How does a small protein take hold of a surface that mixes greasy side chains with exposed backbone and a few charges? Covering the nonpolar parts is favorable, but every polar group buried along with them gives up water and needs a new partner. That is the problem posed by our target, a VOC family protein from Chloroflexota, to a minibinder of 88 residues. All the structures and binding outcomes here come from computation, not experiment.

Here is the target: MHTGMLWFDNDPRTTLSIKIQKAMDFYNKKFGRIPDLCLVHPSMLDSGQRQVELGKLVIRPYKPVMPGHLWIGVEDQK

And here is the starting binder: GKSKKELVNEIIDLLQELVRKSEEMEATPQGDKQRKVAAGYEEFKKDPGPRQQVKETLKKLPNEDLIASINFLKNLIAIVDEDLAAAQ

Modelled complex:
Amino acid sequence: MHTGMLWFDNDPRTTLSIKIQKAMDFYNKKFGRIPDLCLVHPSMLDSGQRQVELGKLVIRPYKPVMPGHLWIGVEDQK
Amino acid sequence: GKSKKELVNEIIDLLQELVRKSEEMEATPQGDKQRKVAAGYEEFKKDPGPRQQVKETLKKLPNEDLIASINFLKNLIAIVDEDLAAAQ
Repeated sequence: MHTGMLWFDNDPRTTLSIKIQKAMDFYNKKFGRIPDLCLVHPSMLDSGQRQVELGKLVIRPYKPVMPGHLWIGVEDQK
Repeated sequence: GKSKKELVNEIIDLLQELVRKSEEMEATPQGDKQRKVAAGYEEFKKDPGPRQQVKETLKKLPNEDLIASINFLKNLIAIVDEDLAAAQ
């Protein structure tokens, strides 16, 4: 979690996948990298979901990332 | 412990601090290598409505979840602080 971006999108008119796609596009433009990890609050996923995939991007629940926010980036290597 | 109101206000203060420090980082020679709170938070600074919406959402969460978010934000700020110090 050292490499990434905290992204705010609380728009009720867009789905989570649309929000994540927007954040991916911005991350790629800003950092020149394609992200592989997105962390969202558990309330933004269906109950009991542990992992969802959007192409190569892995989406996981992570309570410290607040609702209406997401963390998007590359999974840490040592 | 801290009340829910105190925890929520601390989160808002930490978010504002993270945004400010992330903008400072972009102005350094190493700015393009640093990971920052994004442009969506820049609109957060310009529009007080989103800030109030964040507060209302946070008030609905358990205090232990707010504490976890505080610790998460503090860790992000510590990373930015470390990088700012190295860039001086």

Each variant makes two swaps in the working design, meaning the best binder so far, and is compared with it. Swaps carry forward only when the variant comes out ahead.

We begin with R35V, in a binder loop, and S69D, in helix 4. The pair is predicted to diminish binding. Valine finds the target's W71, where arginine only brushed T3 and F31. Aspartate stays against target M66 but loses serine's hydrogen bond to the backbone of P64. A proline backbone can only accept a hydrogen bond, and a carboxylate has none to donate, so that loss is a plausible cause.

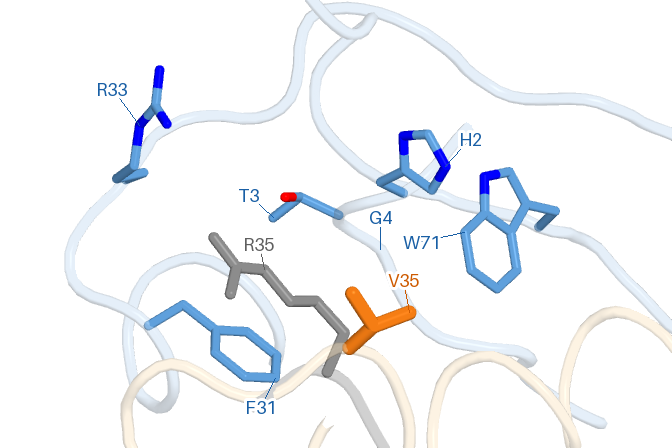
R35V near target T3, F31 and W71, with the old side chain in gray, the new one in orange and target residues in blue. The close-ups each come from a single predicted structure, whose polar contacts are dashed; the text goes by what most predictions agree on, which may be fewer bonds.

Now take L15P in helix 1 with D65T in helix 4. Predicted binding is about the same. Proline keeps leucine's contact with target M66, and threonine settles against target K63. Elsewhere, binder R35 and E42 gain hydrogen bonds to the target backbone, while binder Y41 lets go of L6 and H69. The gains and losses may cancel.

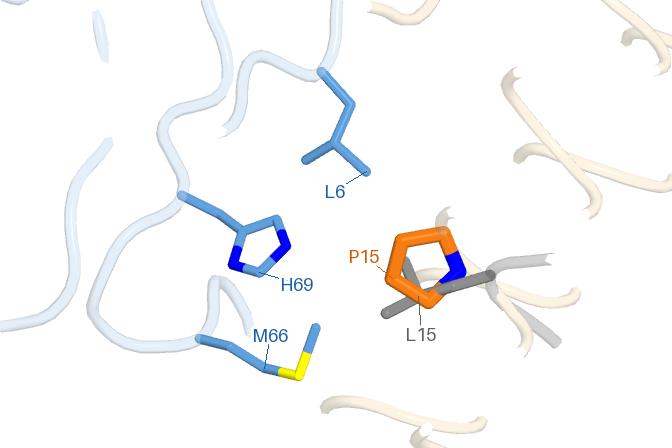
L15P beside target L6, M66 and H69.

S69L and I79Q, both in helix 4, give a far poorer predicted binder. Leucine still lies against target M66, but its side chain cannot hydrogen-bond to P64. Glutamine gives up isoleucine's contact with target H2. The helix loses a polar anchor and a packing contact together, and either could contribute.

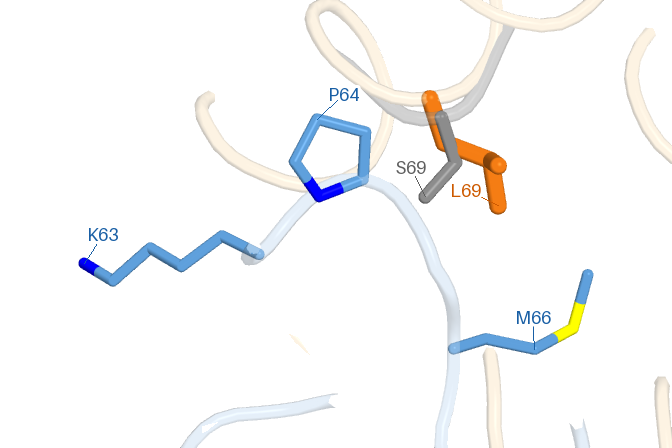
S69L with target K63, P64 and M66.

With L15D in helix 1 and A68I in helix 4, the prediction hardly moves. Aspartate remains on target M66 and adds a hydrogen bond to H69, while isoleucine rests on target P64 as alanine did. Binder Y41 again leaves L6 and H69, so the histidine has in effect changed partners. Binder E42 gains a backbone bond to target F8 but sits near the like charge of D9, perhaps another even trade.

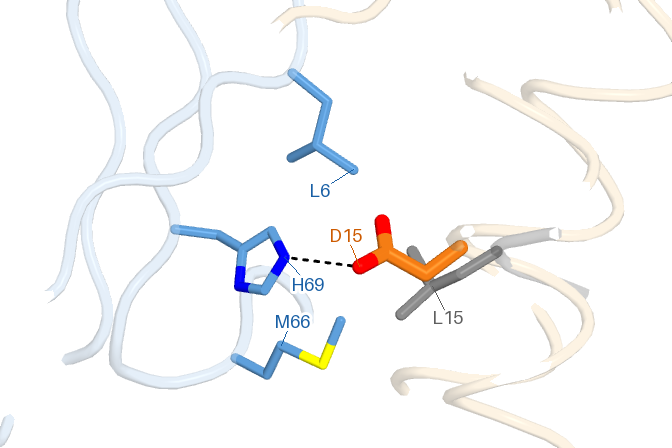
L15D among target L6, M66 and H69.

Two loop swaps, R35A and L61F, leave the design about as likely to bind, by the model. Alanine, like arginine, only skims the target. Phenylalanine keeps leucine's contact with target P67 and extends to H41, but the extra aromatic surface brings no evident benefit.

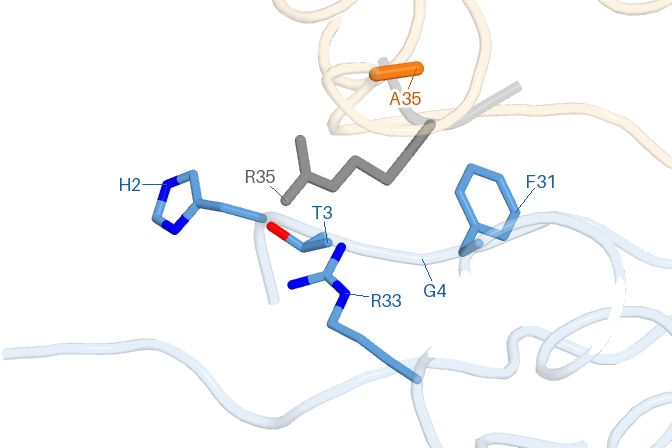
R35A near target T3, F31 and R33.

The next variant pairs Y41V, in a loop, with V54W, in helix 3, and is an equally good predicted binder. The new valine retains target F8 but loses L6 and H69. Tryptophan keeps its position's contacts with target F8 and H69, reaches M66 and hydrogen-bonds to the backbone of P67. A large ring added at one position may make up for a ring removed at another.

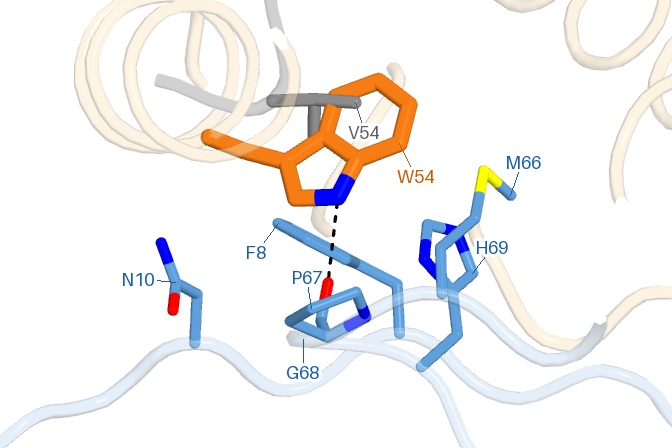
V54W with target F8, M66, P67 and H69.

A38E, in the binder's strand, and L58K, in helix 3, are together predicted to destabilize the complex. Alanine lay against target M5 and paired with the backbone of L6. Glutamate instead pairs with target G4 and meets F31, which suggests that the strand has slipped. Lysine abandons leucine's contact with target M66. Both swaps put charge where there was nonpolar contact, a likely cost that we cannot divide between them.

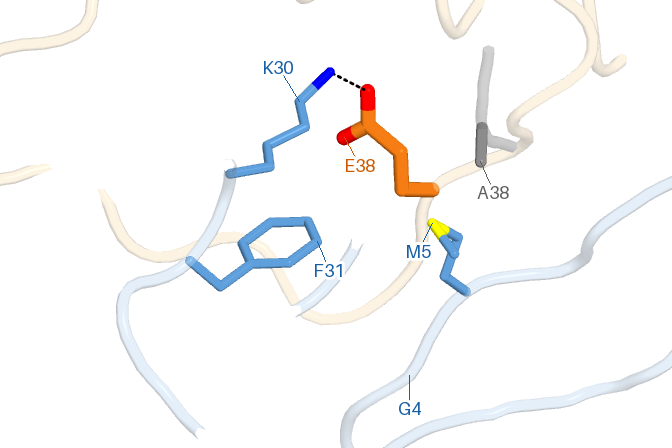
A38E near target G4, M5 and F31, with the old binder laid onto the new pose.

In helix 1, I11L and L18E make the design less likely to bind, by the model. The new leucine preserves the contact with target M66, whereas glutamate loses the one with target L6. Binder A38 and L76 also come away from the target's M5 and W71. A carboxylate is a poor neighbor for a leucine, making L18E the likelier cause, though it is not tested alone.

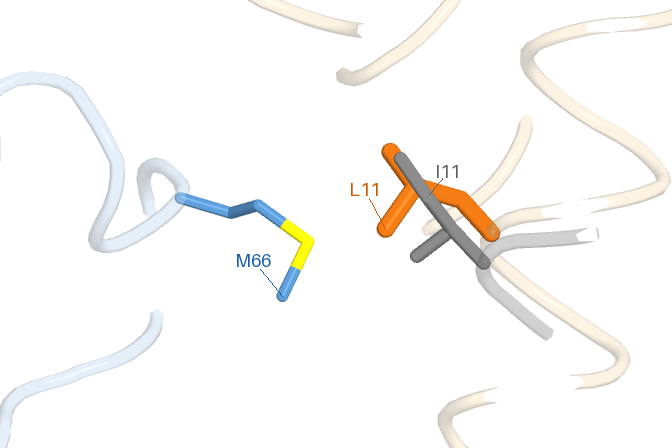
I11L beside target M66.

Back in helix 4, S69M with F72Y is predicted to diminish binding sharply. Tyrosine touches the same target residues as phenylalanine: M1, Y62, P64 and V65. Methionine lies against target P64 and M66, but the hydrogen bond to P64 is gone. Added nonpolar contact seems a poor substitute for that bond, although burying tyrosine's hydroxyl could carry its own penalty.

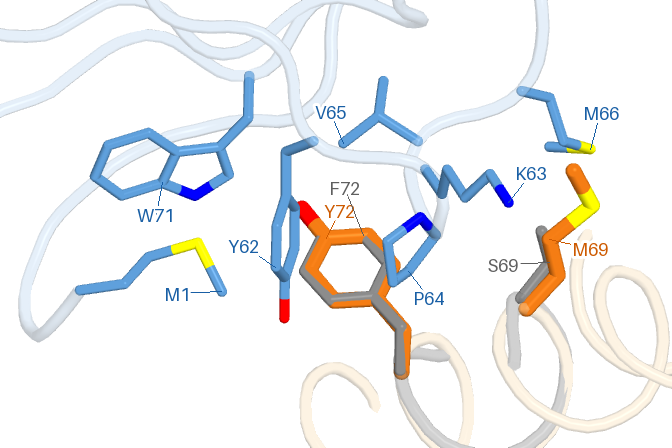
F72Y and S69M with target M1, Y62, P64, V65 and M66.

Combine Y41Q in the loop with L73Y in helix 4, and we get a poorer predicted binder. Glutamine keeps target F8 and the hydrogen bond to H69, but loses the ring's packing against L6 and H69. The new tyrosine presses on target L6 and M66, which leucine only grazed. Since earlier variants shed Y41 contacts without a net cost, crowding at position 73 is a possibility, but the contacts do not settle it.

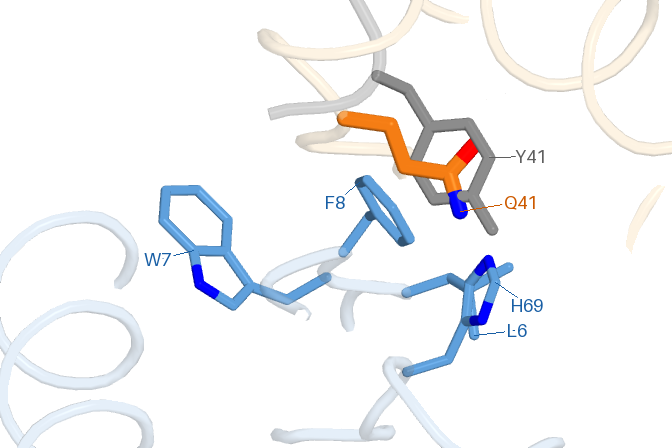
Y41Q with target L6, F8 and H69.

A38M in the strand and L76I in helix 4 leave the predicted stability of the complex essentially unchanged. Methionine leans on target L6, giving up alanine's backbone bond there and its contact with M5. Isoleucine loses hold of target W71. In possible compensation, binder R35 hydrogen-bonds to the backbone of target H2, and binder K36 meets target F26 and F31.

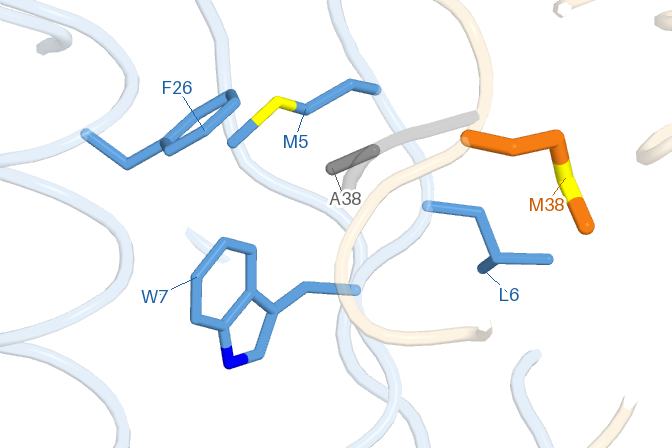
A38M among target M5, L6, W7 and F26.

Next come R35Y in the loop and F72M in helix 4, which are predicted to boost binding greatly. Tyrosine scarcely reaches target F31. Methionine keeps target M1, P64 and V65 while dropping Y62. The more striking change is in the binder's strand, where V37 takes over the backbone bond to target L6 from A38, and A39 takes over the contact with M5. This shift in register, the alignment of one strand along another, may explain the gain, but neither swap can be credited alone. Both carry forward into the new working design.

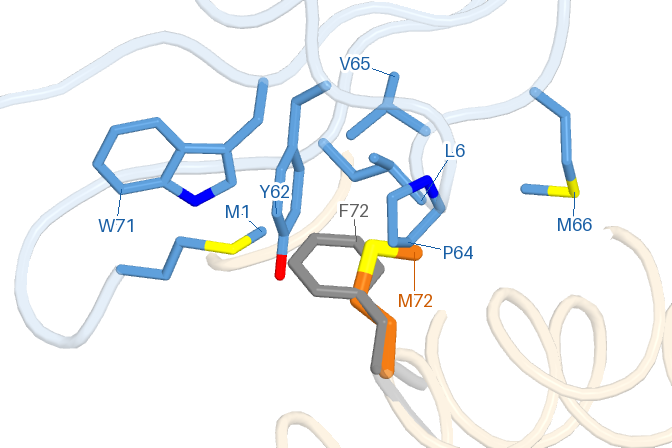
F72M with target M1, Y62, P64 and V65.

On that background, Y35R restores the loop's arginine and K36I changes the neighboring strand residue. The pair is predicted to stabilize the complex. Arginine now makes a backbone hydrogen bond with target G4. Lysine lay against target F26 and K30, whereas isoleucine sits on W71. Binder V37 adds its own backbone bond to G4 and contacts with target M5 and K30. Isoleucine's branched side chain favors strands and suits an aromatic neighbor, so it may help the pairing extend. This becomes the working design.

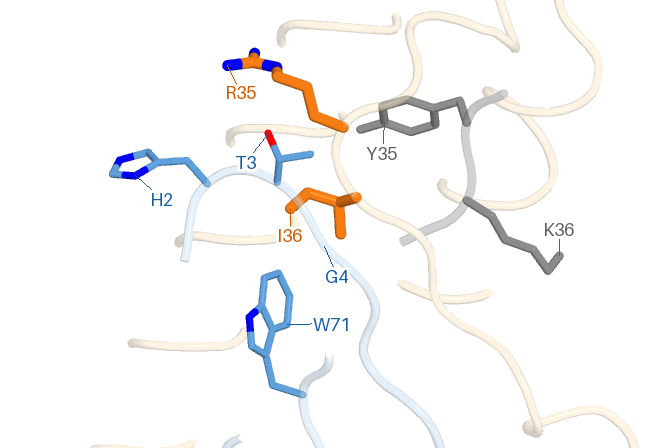
K36I and Y35R near target T3, G4 and W71, with the old binder laid onto the new pose.

D65Q and S69D, both in helix 4, make the design far less likely to bind, by the model. Glutamine gains hydrogen bonds to target H41 and the backbone of K63, where the old aspartate made only glancing contact. At binder position 69, the contact with target M66 survives and the bond to P64 does not. New hydrogen bonds nearby apparently cannot replace the one serine makes.

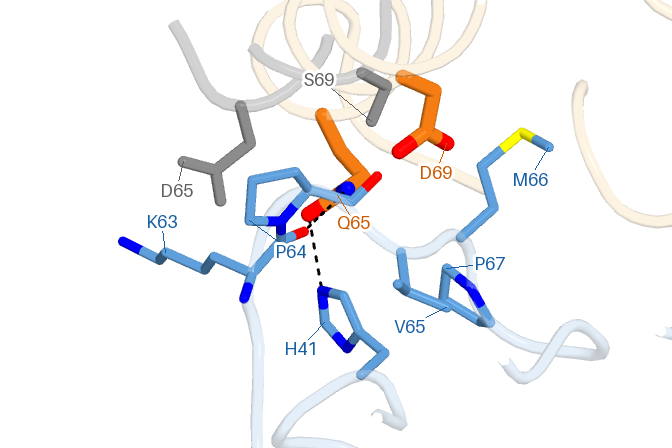
S69D and D65Q with target H41, K63, P64 and M66.

E26D in helix 1, together with G40I in the loop after the strand, is predicted to diminish binding. The shorter aspartate keeps the salt bridge to target K30 but no longer lies along that lysine. Isoleucine, much like glycine, hardly meets target F8. Binder Y41 loses target L6, though other contacts form with M66, F8 and H69. The cost may lie in the shortened acid or in losing glycine's backbone freedom.

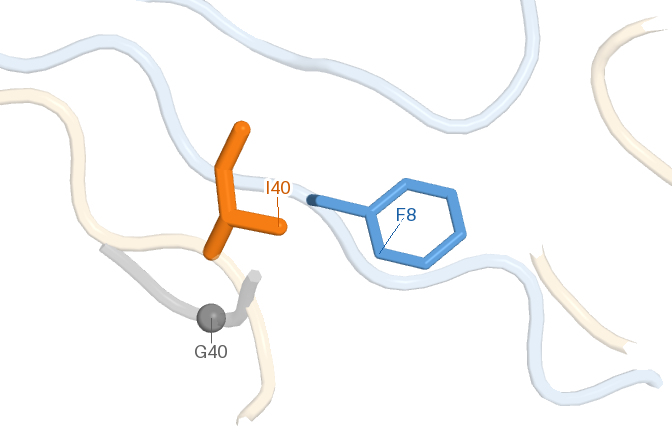
G40I beside target F8.

With V37K in the strand and I79L in helix 4, predicted binding holds steady. Lysine retains the backbone bonds to target G4 and L6 and the contacts with M5 and F31, exchanging K30 for F26. Leucine meets target H2 as isoleucine did. Lysine's long hydrocarbon stem can presumably stand in for valine while the backbone stays paired.

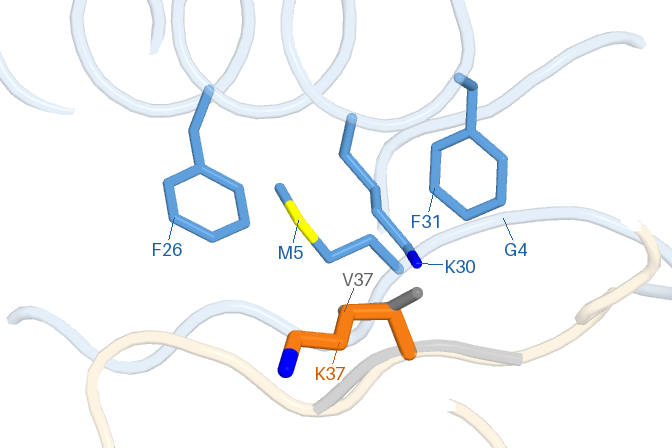
V37K with target G4, M5, F26 and F31.

A68K and L73M, in helix 4, yield a comparable predicted binder. Lysine rests on target P64 as alanine did, and methionine, like leucine, stays at the fringe of target M66. Both positions seem to have room for a flexible chain.

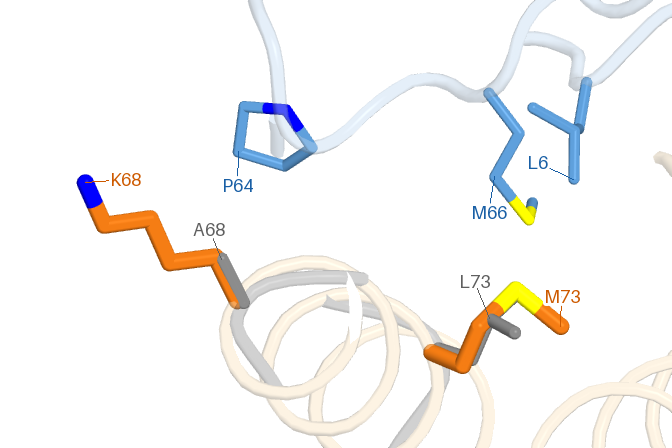
A68K and L73M near target L6, P64 and M66.

Pair V37K in the strand with M72F in helix 4, and the design is about as likely to bind, by the model. Lysine again preserves the backbone pairing. Phenylalanine keeps target P64 and V65 and adds L6 and Y62, while both it and binder L76 lose target M1. Restoring the ring has no evident cost, so the earlier gain may not depend on keeping methionine.

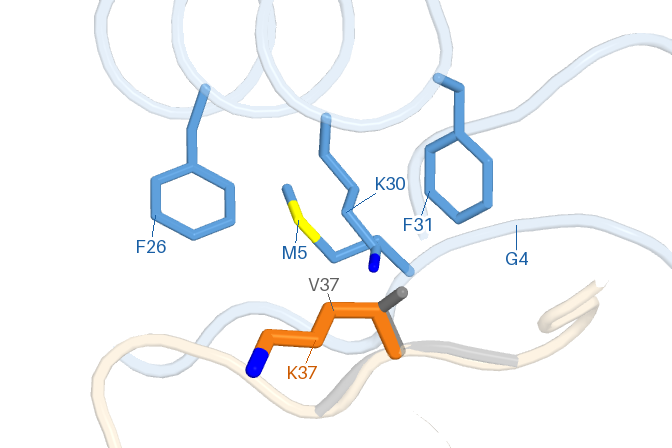
V37K among target M5, F26, K30 and F31.

R35K in the loop, combined with M72F in helix 4, is predicted neither to stabilize nor to destabilize the complex. Lysine keeps the bond to target G4, as we might expect of an interaction made through the backbone. Phenylalanine holds target M1, P64 and V65 and adds L6 and Y62. This patch appears to accept either nonpolar side chain.

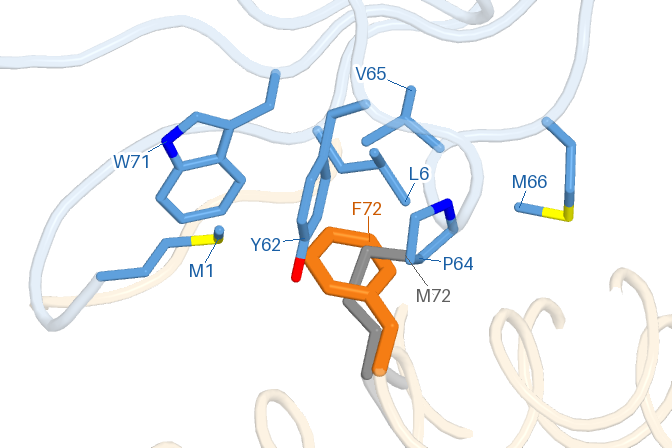
M72F with target M1, L6, Y62, P64 and V65.

The best design overall is therefore the variant made by Y35R and K36I. Because position 35 has returned to arginine, it differs from the start only by K36I and F72M. It is a far better predicted binder than the start, and its interface is modelled with confidence.

Its sequence is: GKSKKELVNEIIDLLQELVRKSEEMEATPQGDKQRIVAAGYEEFKKDPGPRQQVKETLKKLPNEDLIASINMLKNLIAIVDEDLAAAQ

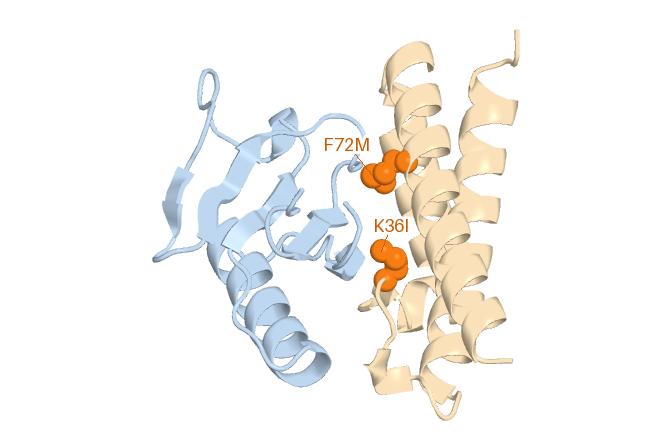
The whole final complex, with the target in pale blue, the binder in pale orange and the side chains that differ from the start as orange spheres.

So what does this target want? The predictions favor a binder strand paired along its exposed backbone, with binder R35 bonded to target G4, V37 to G4 and L6, and A39 to L6 and F8. Nonpolar side chains accompany that pairing: binder I36 on target W71, V37 on M5 and F31, and A39 on M5, W7 and F26. Lysine is tolerated at binder positions 35 and 37, where it leaves the backbone bonds intact.

At the target's loop from P64 to P67, the predictions favor a small hydrogen-bond donor at binder position 69. Every variant that replaces this serine is a poorer predicted binder, most by a wide margin, though each also carries a second swap. Around it, the favored surface is largely nonpolar, with methionine or phenylalanine at binder position 72, L58 on target M66 and L61 on target P67. Farther along the interface, binder Y41 covers target L6, F8 and H69, and binder E26 forms a salt bridge with target K30.

With the caution that paired swaps demand, the predictions argue against charge at binder positions 18, 38 and 58, against bulky replacements for G40 and L73, and against shortening E26. Above all, they favor keeping serine's hydrogen bond to the backbone of target P64 over adding contacts around it.